Shaping a minibinder against a bacterial transcriptional regulator

The starting design is a helical minibinder of 68 residues that lays its second and third helices against its target, a bacterial transcriptional regulator. All structures and changes in binding described here are computed, and none has been confirmed by experiment.

The target sequence is: MRNLAPVLQCDPNDHVDTTAVARVQQSLPDIRTLTRMSEIFAALGDATRLRLLLALSHQPLCVHELSEVLGVSVSAVSHQLRTLKMLRLVTAQRAGKRVYYSLDDAHVHHLIEQGLQHALER

The starting binder is: DLRELQERVFDEGDPEGFIELFRRLQREAESGGSSELSEEERRELLYRLRRAWFRFRREESRARRRAR

This is the structural model for those sequences.
Amino acid sequence: MRNLAPVLQCDPNDHVDTTAVARVQQSLPDIRTLTRMSEIFAALGDATRLRLLLALSHQPLCVHELSEVLGVSVSAVSHQLRTLKMLRLVTAQRAGKRVYYSLDDAHVHHLIEQGLQHALER
Amino acid sequence: DLRELQERVFDEGDPEGFIELFRRLQREAESGGSSELSEEERRELLYRLRRAWFRFRREESRARRRAR
């Protein structure tokens, strides 16, 4: 009878590189940062919010334009924008008589683009 | 005029100019471009435009925080 213990993880793992572990532990952000990251990714896990963020990745848009692009009511867009603004994923800028929304910064723009690119390459 | 629009955006930081230039570049991408810009030039200008927009927005946000 063959011994399958090593293949099936019957071998206890005593070889922990404690120096590597300590370096990784020191590189991890604090719990406040991890919580904010968790909230951001939870917000991104919604297809409607992703459609809104992707639309804004092309150019700044006002609420009515977003309503037309997404095919949903102005009220629904405004509600989503409020949530995304609280998470600092989008921001507003007055230009003339209108308020335009855009992605909050280049980091958010890069995050959205990389997520799309990864999804498309499969 | 595309040249004047670029000056309003990159030299003066005009918010309406930013919006107008975004719209101009999007229209050119959809129509296959204009005689004023090649596809490569359009993409490079769009990249520059985005970076300038985010920088402008960051500076506006900082100014509001300092004014409080």

On the binder's second helix, Pro15 and Glu16 rest by the target's Ala95, while Ile19, Phe22 and Arg23 gather around the target's Gln59, Pro60, Glu65 and Tyr100. On the third helix, Arg50, Trp53, Phe54, Phe56 and Arg57 span the target's surface from Ser57 and His109 to the strand carrying Gln93. Every swap is made in the binder, and each trial is compared with the best design so far.

Does Gln26Glu sacrifice predicted binding strength? Yes, strength is lost. The binder's Gln26 only grazes the target's Gln59, yet with glutamate the complex can no longer be modelled reliably. So faint a contact does not explain the loss, and the swap is dropped.

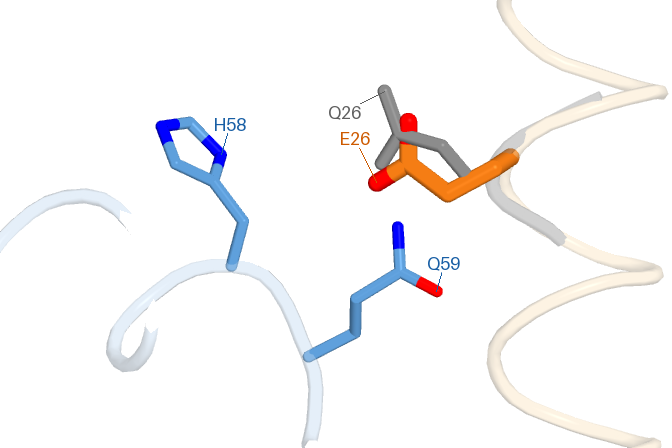
Gln26Glu, overlaid on the earlier pose near the target's His58 and Gln59, with the old side chain in gray, the new one in orange and target residues in blue. The close-ups each come from a single predicted structure, whose polar contacts are dashed; the text follows the consensus of the predictions, so the two can differ.

Does Arg27Glu weaken the modelled interaction? Yes, it does. The binder's Arg27 has no lasting contact with the target, but reversing its charge leaves the binder's placement uncertain. The contacts offer no reason for this, and arginine stays.

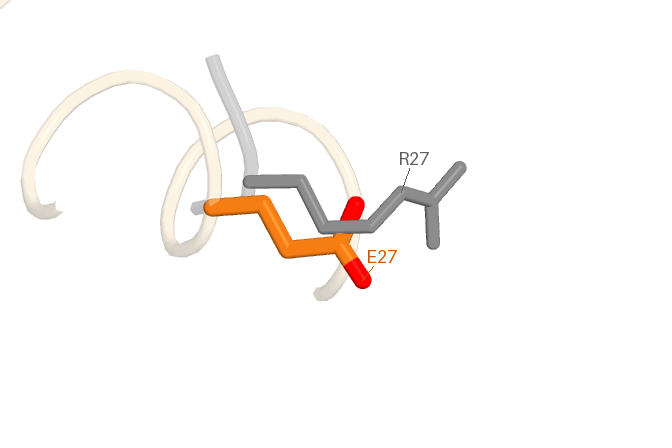
Arg27Glu, with no target residue near enough to be drawn.

Is predicted binding lower or higher after Ile19Phe, Phe22Thr, Trp53Asp and Phe54Met together? Lower, and no dependable complex emerges. In the starting binder, Ile19, Phe22 and Trp53 all press on the target's Pro60, and Phe54 lies along its Leu103 to Ala106. Small polar replacements for Phe22 and Trp53 probably strip away nonpolar cover, though no single swap can be blamed. None is kept.

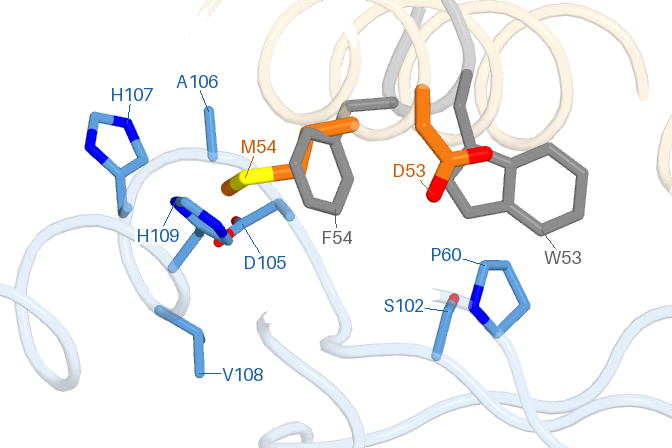
Phe54Met and Trp53Asp, overlaid on the earlier pose near the target's Pro60, Ser102, Asp105 and His109.

Is the combination of Glu16Val, Ile19Tyr, Phe54Thr and Phe56Leu harmful or helpful to the modelled complex? Harmful, with the binder's position left in doubt. Valine cannot repeat the side-chain hydrogen bonding available to Glu16, which bonds to the backbone of the target's Gly96. Tyrosine may be too bulky for Ile19's place against the target's Pro60 and Tyr100, and the other swaps remove aromatic rings from the target's Asp105 and Gln93. Any of these could matter, and the set is discarded.

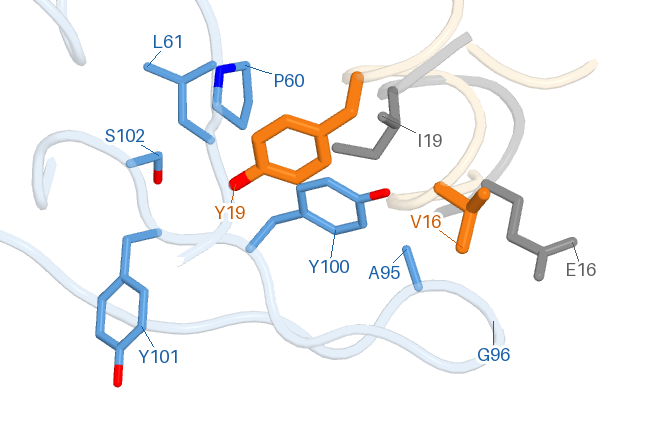
Ile19Tyr and Glu16Val, overlaid on the earlier pose near the target's Pro60, Ala95, Gly96 and Tyr100.

Do Pro15Tyr, Glu16Met, Ile19Val and Phe22Lys give up predicted strength? Yes, and the binder finds no convincing seat. These swaps rework the second helix where it meets the target's Ala95, Gly96, Pro60 and Gln59. A shorter side chain at 19 and a charged one at 22 plausibly loosen the packing around that proline, but their effects cannot be separated from the others. The starting design stands.

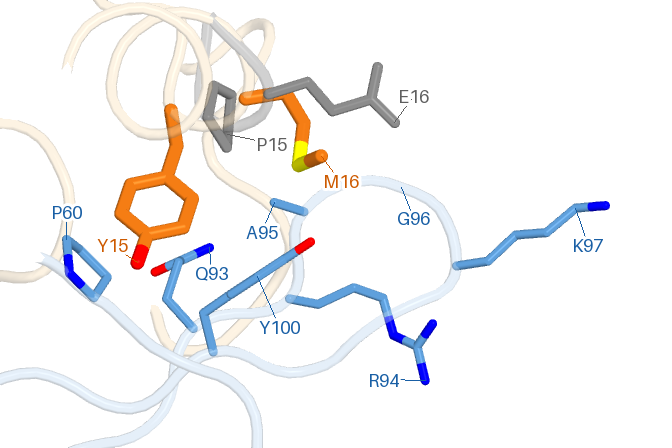
Pro15Tyr and Glu16Met, overlaid on the earlier pose near the target's Ala95, Gly96 and Tyr100.

Do Glu16Leu, Arg50Thr, Trp53Tyr and Phe54Tyr weaken the computed interaction? Yes, and the way the two proteins meet becomes unclear. The binder's Arg50 hydrogen-bonds to the target's His109 and Ser57 backbone, a reach that threonine probably lacks. Trp53 bonds to the target's Ser102, and tyrosine, although aromatic, carries its donor in a different place. These are only candidate causes, and the group is set aside.

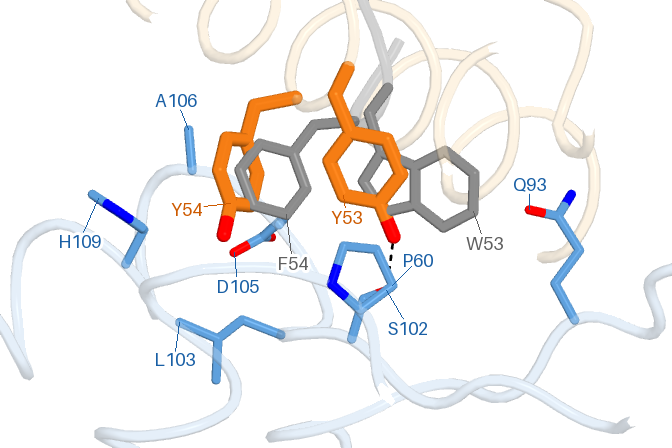
Phe54Tyr and Trp53Tyr near the target's Pro60, Ser102, Asp105 and His109.

Is predicted binding lower or higher after Leu46Lys, Arg50Trp, Phe56Ser and Glu60Gln? Higher. The binder's Leu46 has no regular partner, whereas Lys46 hydrogen-bonds to the backbone of the target's His58. Trp50 trades arginine's hydrogen bonds for broad packing against the target's Gln59, Pro60, Ser102 and His109. At the target's Gln93, Ser56 replaces ring packing with a hydrogen bond, and the binder's Gln60 settles in where glutamate only brushed past.

Elsewhere, the binder's Trp53 gains contact with the target's Tyr100, while Glu16 and Arg23 lose their bonds to the target's backbone. A wider nonpolar patch with polar contacts at its rim may explain the gain, but the credit belongs to the group. All four swaps are carried forward.

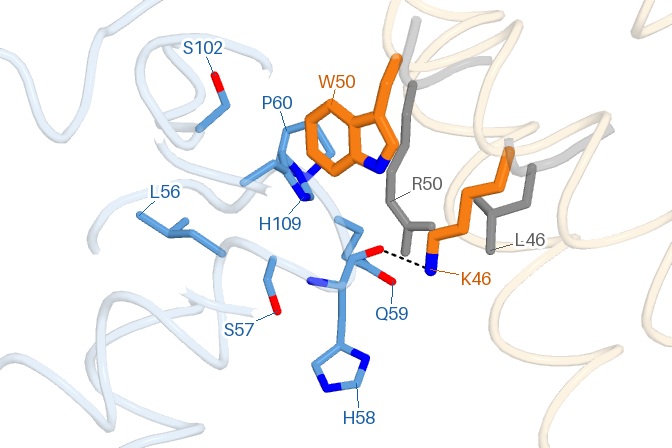
Arg50Trp and Leu46Lys near the target's His58, Gln59, Pro60, Ser102 and His109.

Is Phe18Met harmful or helpful to the predicted complex? Helpful, by a large margin. Neither side chain touches the target consistently, so the effect appears indirect. The binder's Arg23 gains a hydrogen bond to the target's Tyr100, and both Gln60 and the backbone of Trp53 gain bonds to the target's Gln93. Meanwhile Ile19 leaves the target's Ala95, and Arg57 loses a salt bridge to its Asp104. Flexible methionine may let the binder's helices settle into a better fit. Met18 joins the best design so far.

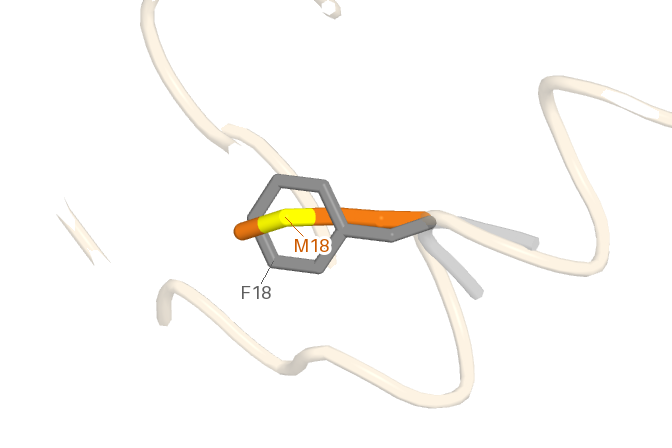
Phe18Met, with no target residue within drawing range.

Does Phe54His cost any predicted strength? No, strength is about preserved. The binder's Phe54 packs against the target's Asp104, Asp105 and His109, while histidine only skims this area, and Trp53 loses its packing on the target's Ser102. Close contact at 54 seems to add little on this polar surface. With nothing gained, phenylalanine remains.

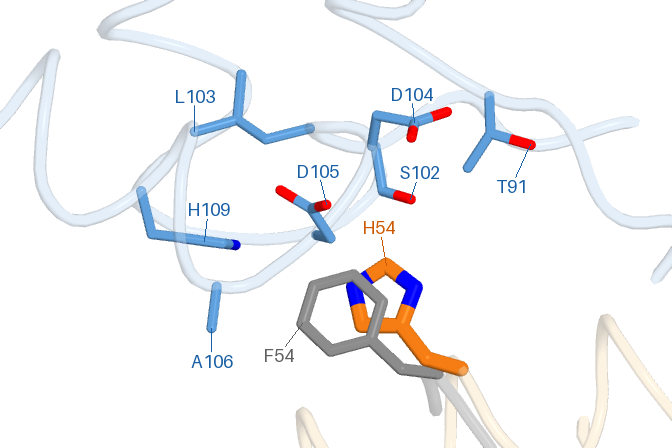
Phe54His near the target's Asp104, Asp105 and His109, among other neighbors.

Does Phe54Glu weaken the modelled interaction? No, it is essentially unaffected. Glutamate gives up the ring's packing and makes only glancing contact with the target's Asp105 and Ala106, and the binder's Trp53 again eases off the target's Ser102. An acid beside two aspartates might be expected to repel, but it can perhaps turn toward water. The swap is not adopted.

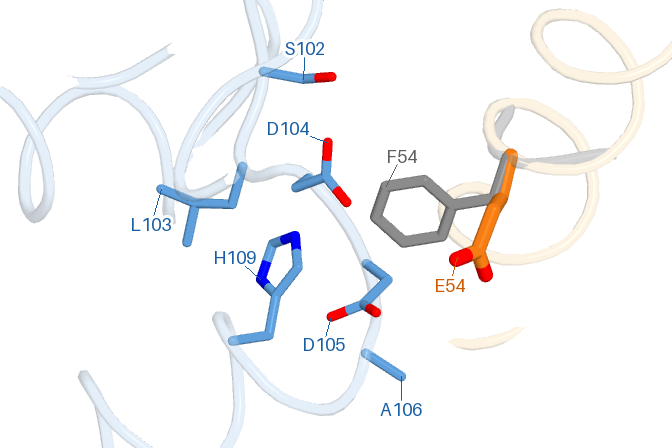
Phe54Glu near the target's Asp104, Asp105, Ala106 and His109.

Is predicted binding lower or higher after Ile19Asn? Much lower, with no trustworthy arrangement of the complex. The binder's Ile19 sits against the rings of the target's Pro60 and Tyr100. Asparagine is similar in size but polar, and those ring faces probably cannot replace the hydrogen bonds it makes with water. Isoleucine is retained.

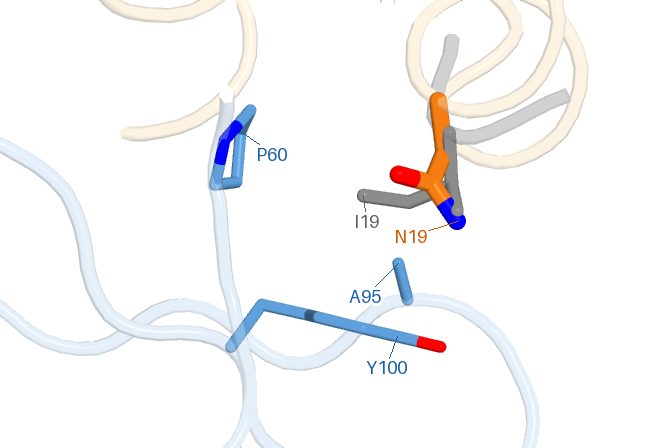
Ile19Asn near the target's Pro60, Ala95 and Tyr100.

Are Glu16Arg, Phe22Lys, Arg23Gln and Phe54Met harmful or helpful to the computed complex? Very harmful, and the binder has no clear resting place. Lys22 puts a charge where a ring covers the target's Gln59 and Pro60, Gln23 cannot form Arg23's salt bridge to the target's Glu65, and Arg16 reverses the charge beside its Gly96. Given the tolerance at 54, the second-helix swaps are the likelier causes. All are rejected.

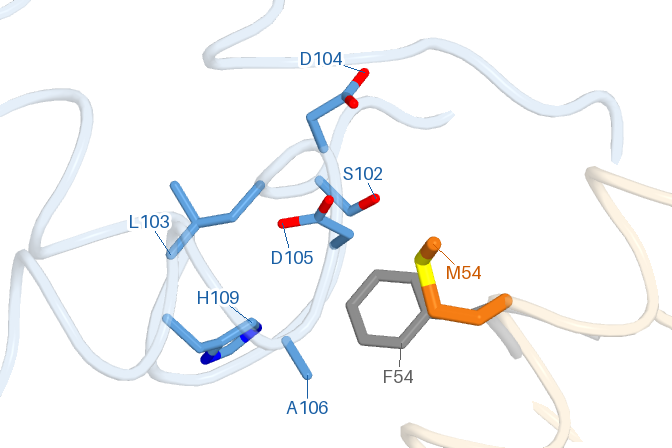
Phe54Met, overlaid on the earlier pose near the target's Asp104, Asp105 and His109.

Does Ile19Lys sacrifice predicted strength? Yes, a great deal, and the modelled placement is unreliable. Despite its long carbon chain, lysine brings a charge to the spot where isoleucine meets the target's Pro60 and Tyr100. Together with the asparagine result, this suggests that the site needs a nonpolar side chain. Ile19 stays.

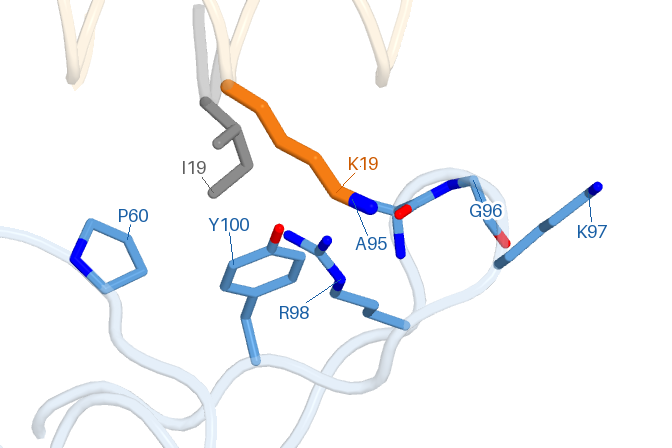
Ile19Lys, overlaid on the earlier pose near the target's Pro60, Arg98 and Tyr100.

Do Glu16Gln, Phe22Trp, Arg23Tyr and Gln60Met weaken the predicted interaction? Yes, they weaken it. The binder's Trp22 still covers the target's Gln59 and Pro60, but Gln16 only brushes its Gly96. Tyr23 offers the target's Glu65 a hydrogen bond in place of a salt bridge and drops the bond to its Tyr100. Met60 keeps packing on the target's Gln93 but loses the bonds to that residue and the Arg94 backbone, and the binder's Lys46 lets go of the target's His58. The combined loss of polar contacts is a plausible cause, and the set is not kept.

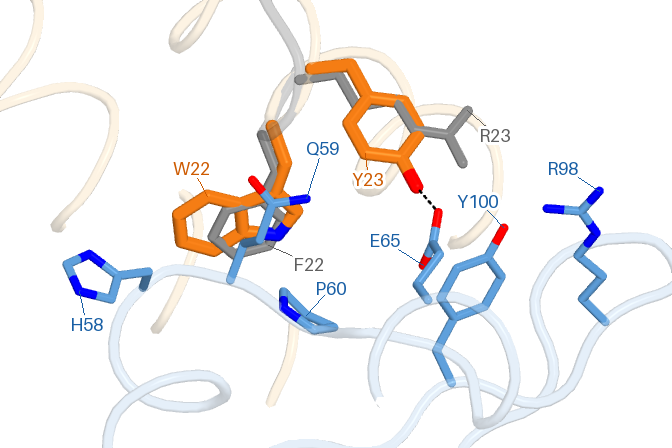
Arg23Tyr and Phe22Trp near the target's Gln59, Pro60, Glu65 and Tyr100.

Is modelled binding lower or higher after Phe22Glu? Far lower, and no credible docking is found. The binder's Phe22 lays a flat, nonpolar face over the target's Gln59 and Pro60. Glutamate likely removes that cover and is costly to hide from water, which would also fit the losses in groups containing lysine or threonine here. Phenylalanine remains.

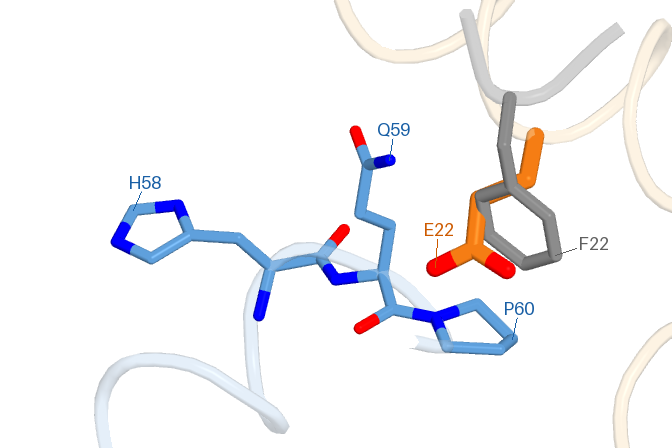
Phe22Glu near the target's His58, Gln59 and Pro60.

Is Arg57Ala harmful or helpful to the predicted complex? Helpful. The binder's Arg57 hydrogen-bonds to the target's Thr91 and packs against both Thr91 and Gln93. Alanine keeps only the Gln93 contact, while the binder's Phe54 gains packing on the target's Ala106. A long, flexible side chain may cost more to hold in place than its bond repays, and alanine also suits a helix. Ala57 is carried forward.

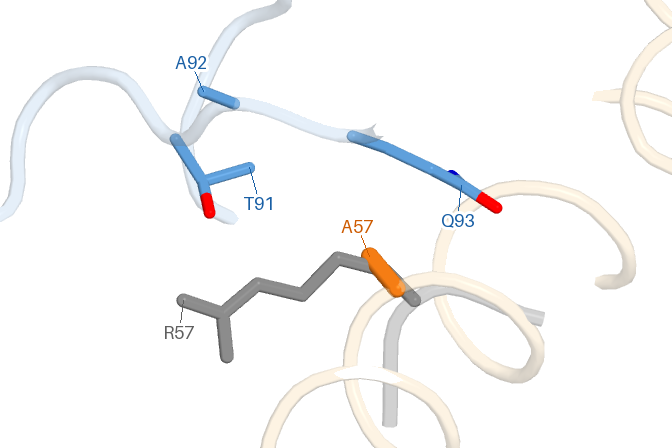
Arg57Ala near the target's Thr91, Ala92 and Gln93.

With Ala57 in place, does Phe54His sacrifice predicted strength? No, strength holds about level. The binder's His54 packs on the target's Asp105 and bonds to the Asp104 backbone, replacing phenylalanine's wider contact. The binder's Arg23 also shifts its hydrogen bonding from the target's Tyr100 to Gln59 and the Pro60 backbone. The exchanges appear to balance, and Phe54 stays.

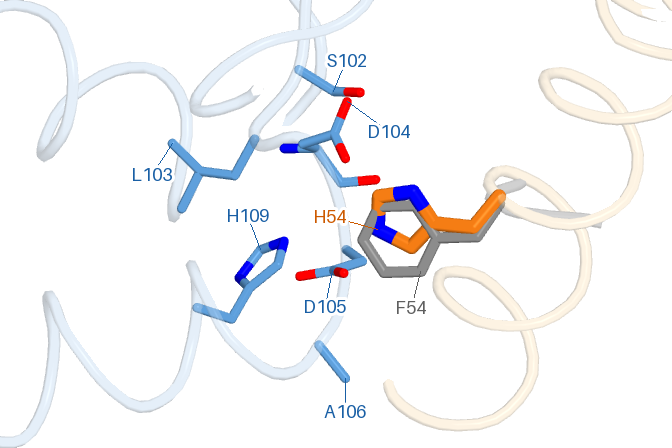
Phe54His near the target's Asp104, Asp105, Ala106 and His109.

Does Gln26Glu weaken the modelled interaction in the best design so far? No, it makes little difference. Glutamine grazes the target's Gln59, and glutamate grazes its His58 and Gln59. The same swap hurts the starting design, so its effect seems to depend on the rest of the binder, perhaps because a firmer interface can absorb a change at its edge. Gln26 is retained.

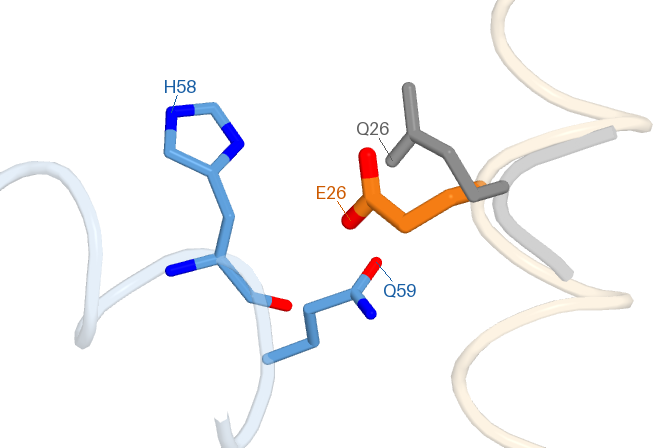
Gln26Glu near the target's His58 and Gln59.

Is predicted binding lower or higher after Gln60His? Lower. The binder's Gln60 hydrogen-bonds to the target's Gln93 and Arg94 backbone, whereas histidine keeps only the packing on Gln93. Like methionine earlier, it makes contact without those bonds, suggesting that the reach and geometry of glutamine's amide matter. The swap is dropped.

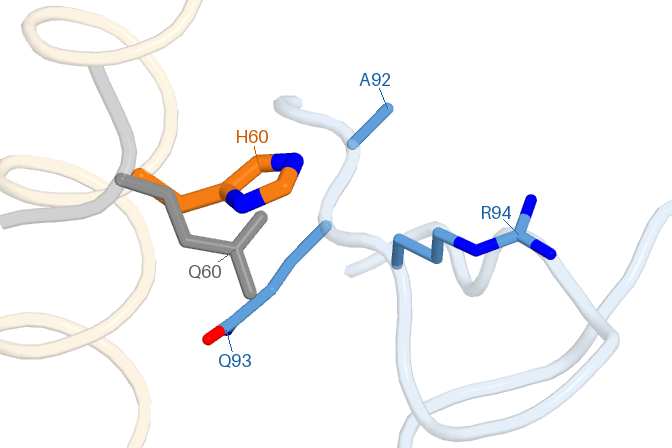
Gln60His near the target's Ala92, Gln93 and Arg94.

The best design overall carries Phe18Met, Leu46Lys, Arg50Trp, Phe56Ser, Arg57Ala and Glu60Gln. It is predicted to bind far better than the starting design, and its interface is modelled with confidence.

Its sequence is: DLRELQERVFDEGDPEGMIELFRRLQREAESGGSSELSEEERRELKYRLWRAWFRSAREQSRARRRAR

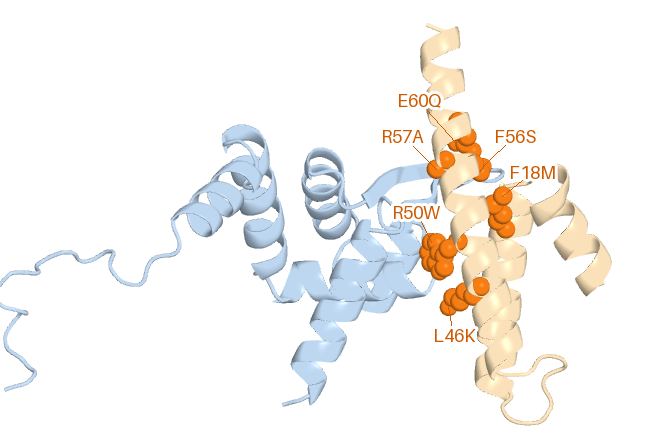
The whole final complex, with the target in pale blue, the binder in pale orange and the side chains that differ from the start as orange spheres.

For this target, the predictions favor nonpolar cover around its Pro60, supplied by the binder's Ile19, Phe22, Trp50 and Trp53. Positions 19 and 22 have the clearest support, since single polar or charged swaps there bring large predicted losses. The tryptophans are supported by their contacts and by grouped swaps only.

Around that patch, the predictions favor well-placed polar side chains, above all the binder's Gln60 bonding to the target's Gln93 and Arg94 backbone. The binder's Arg23 pairs with the target's Glu65, Lys46 reaches its His58 backbone and Ser56 bonds to its Gln93, though none of these is tested alone. Alanine is preferred to arginine at binder position 57, and methionine to phenylalanine at 18, away from the contact surface. Position 54 tolerates polar replacements. The main things to avoid are polar or charged groups at 19 and 22, and swaps at 60 that keep the packing but give up the hydrogen bonds.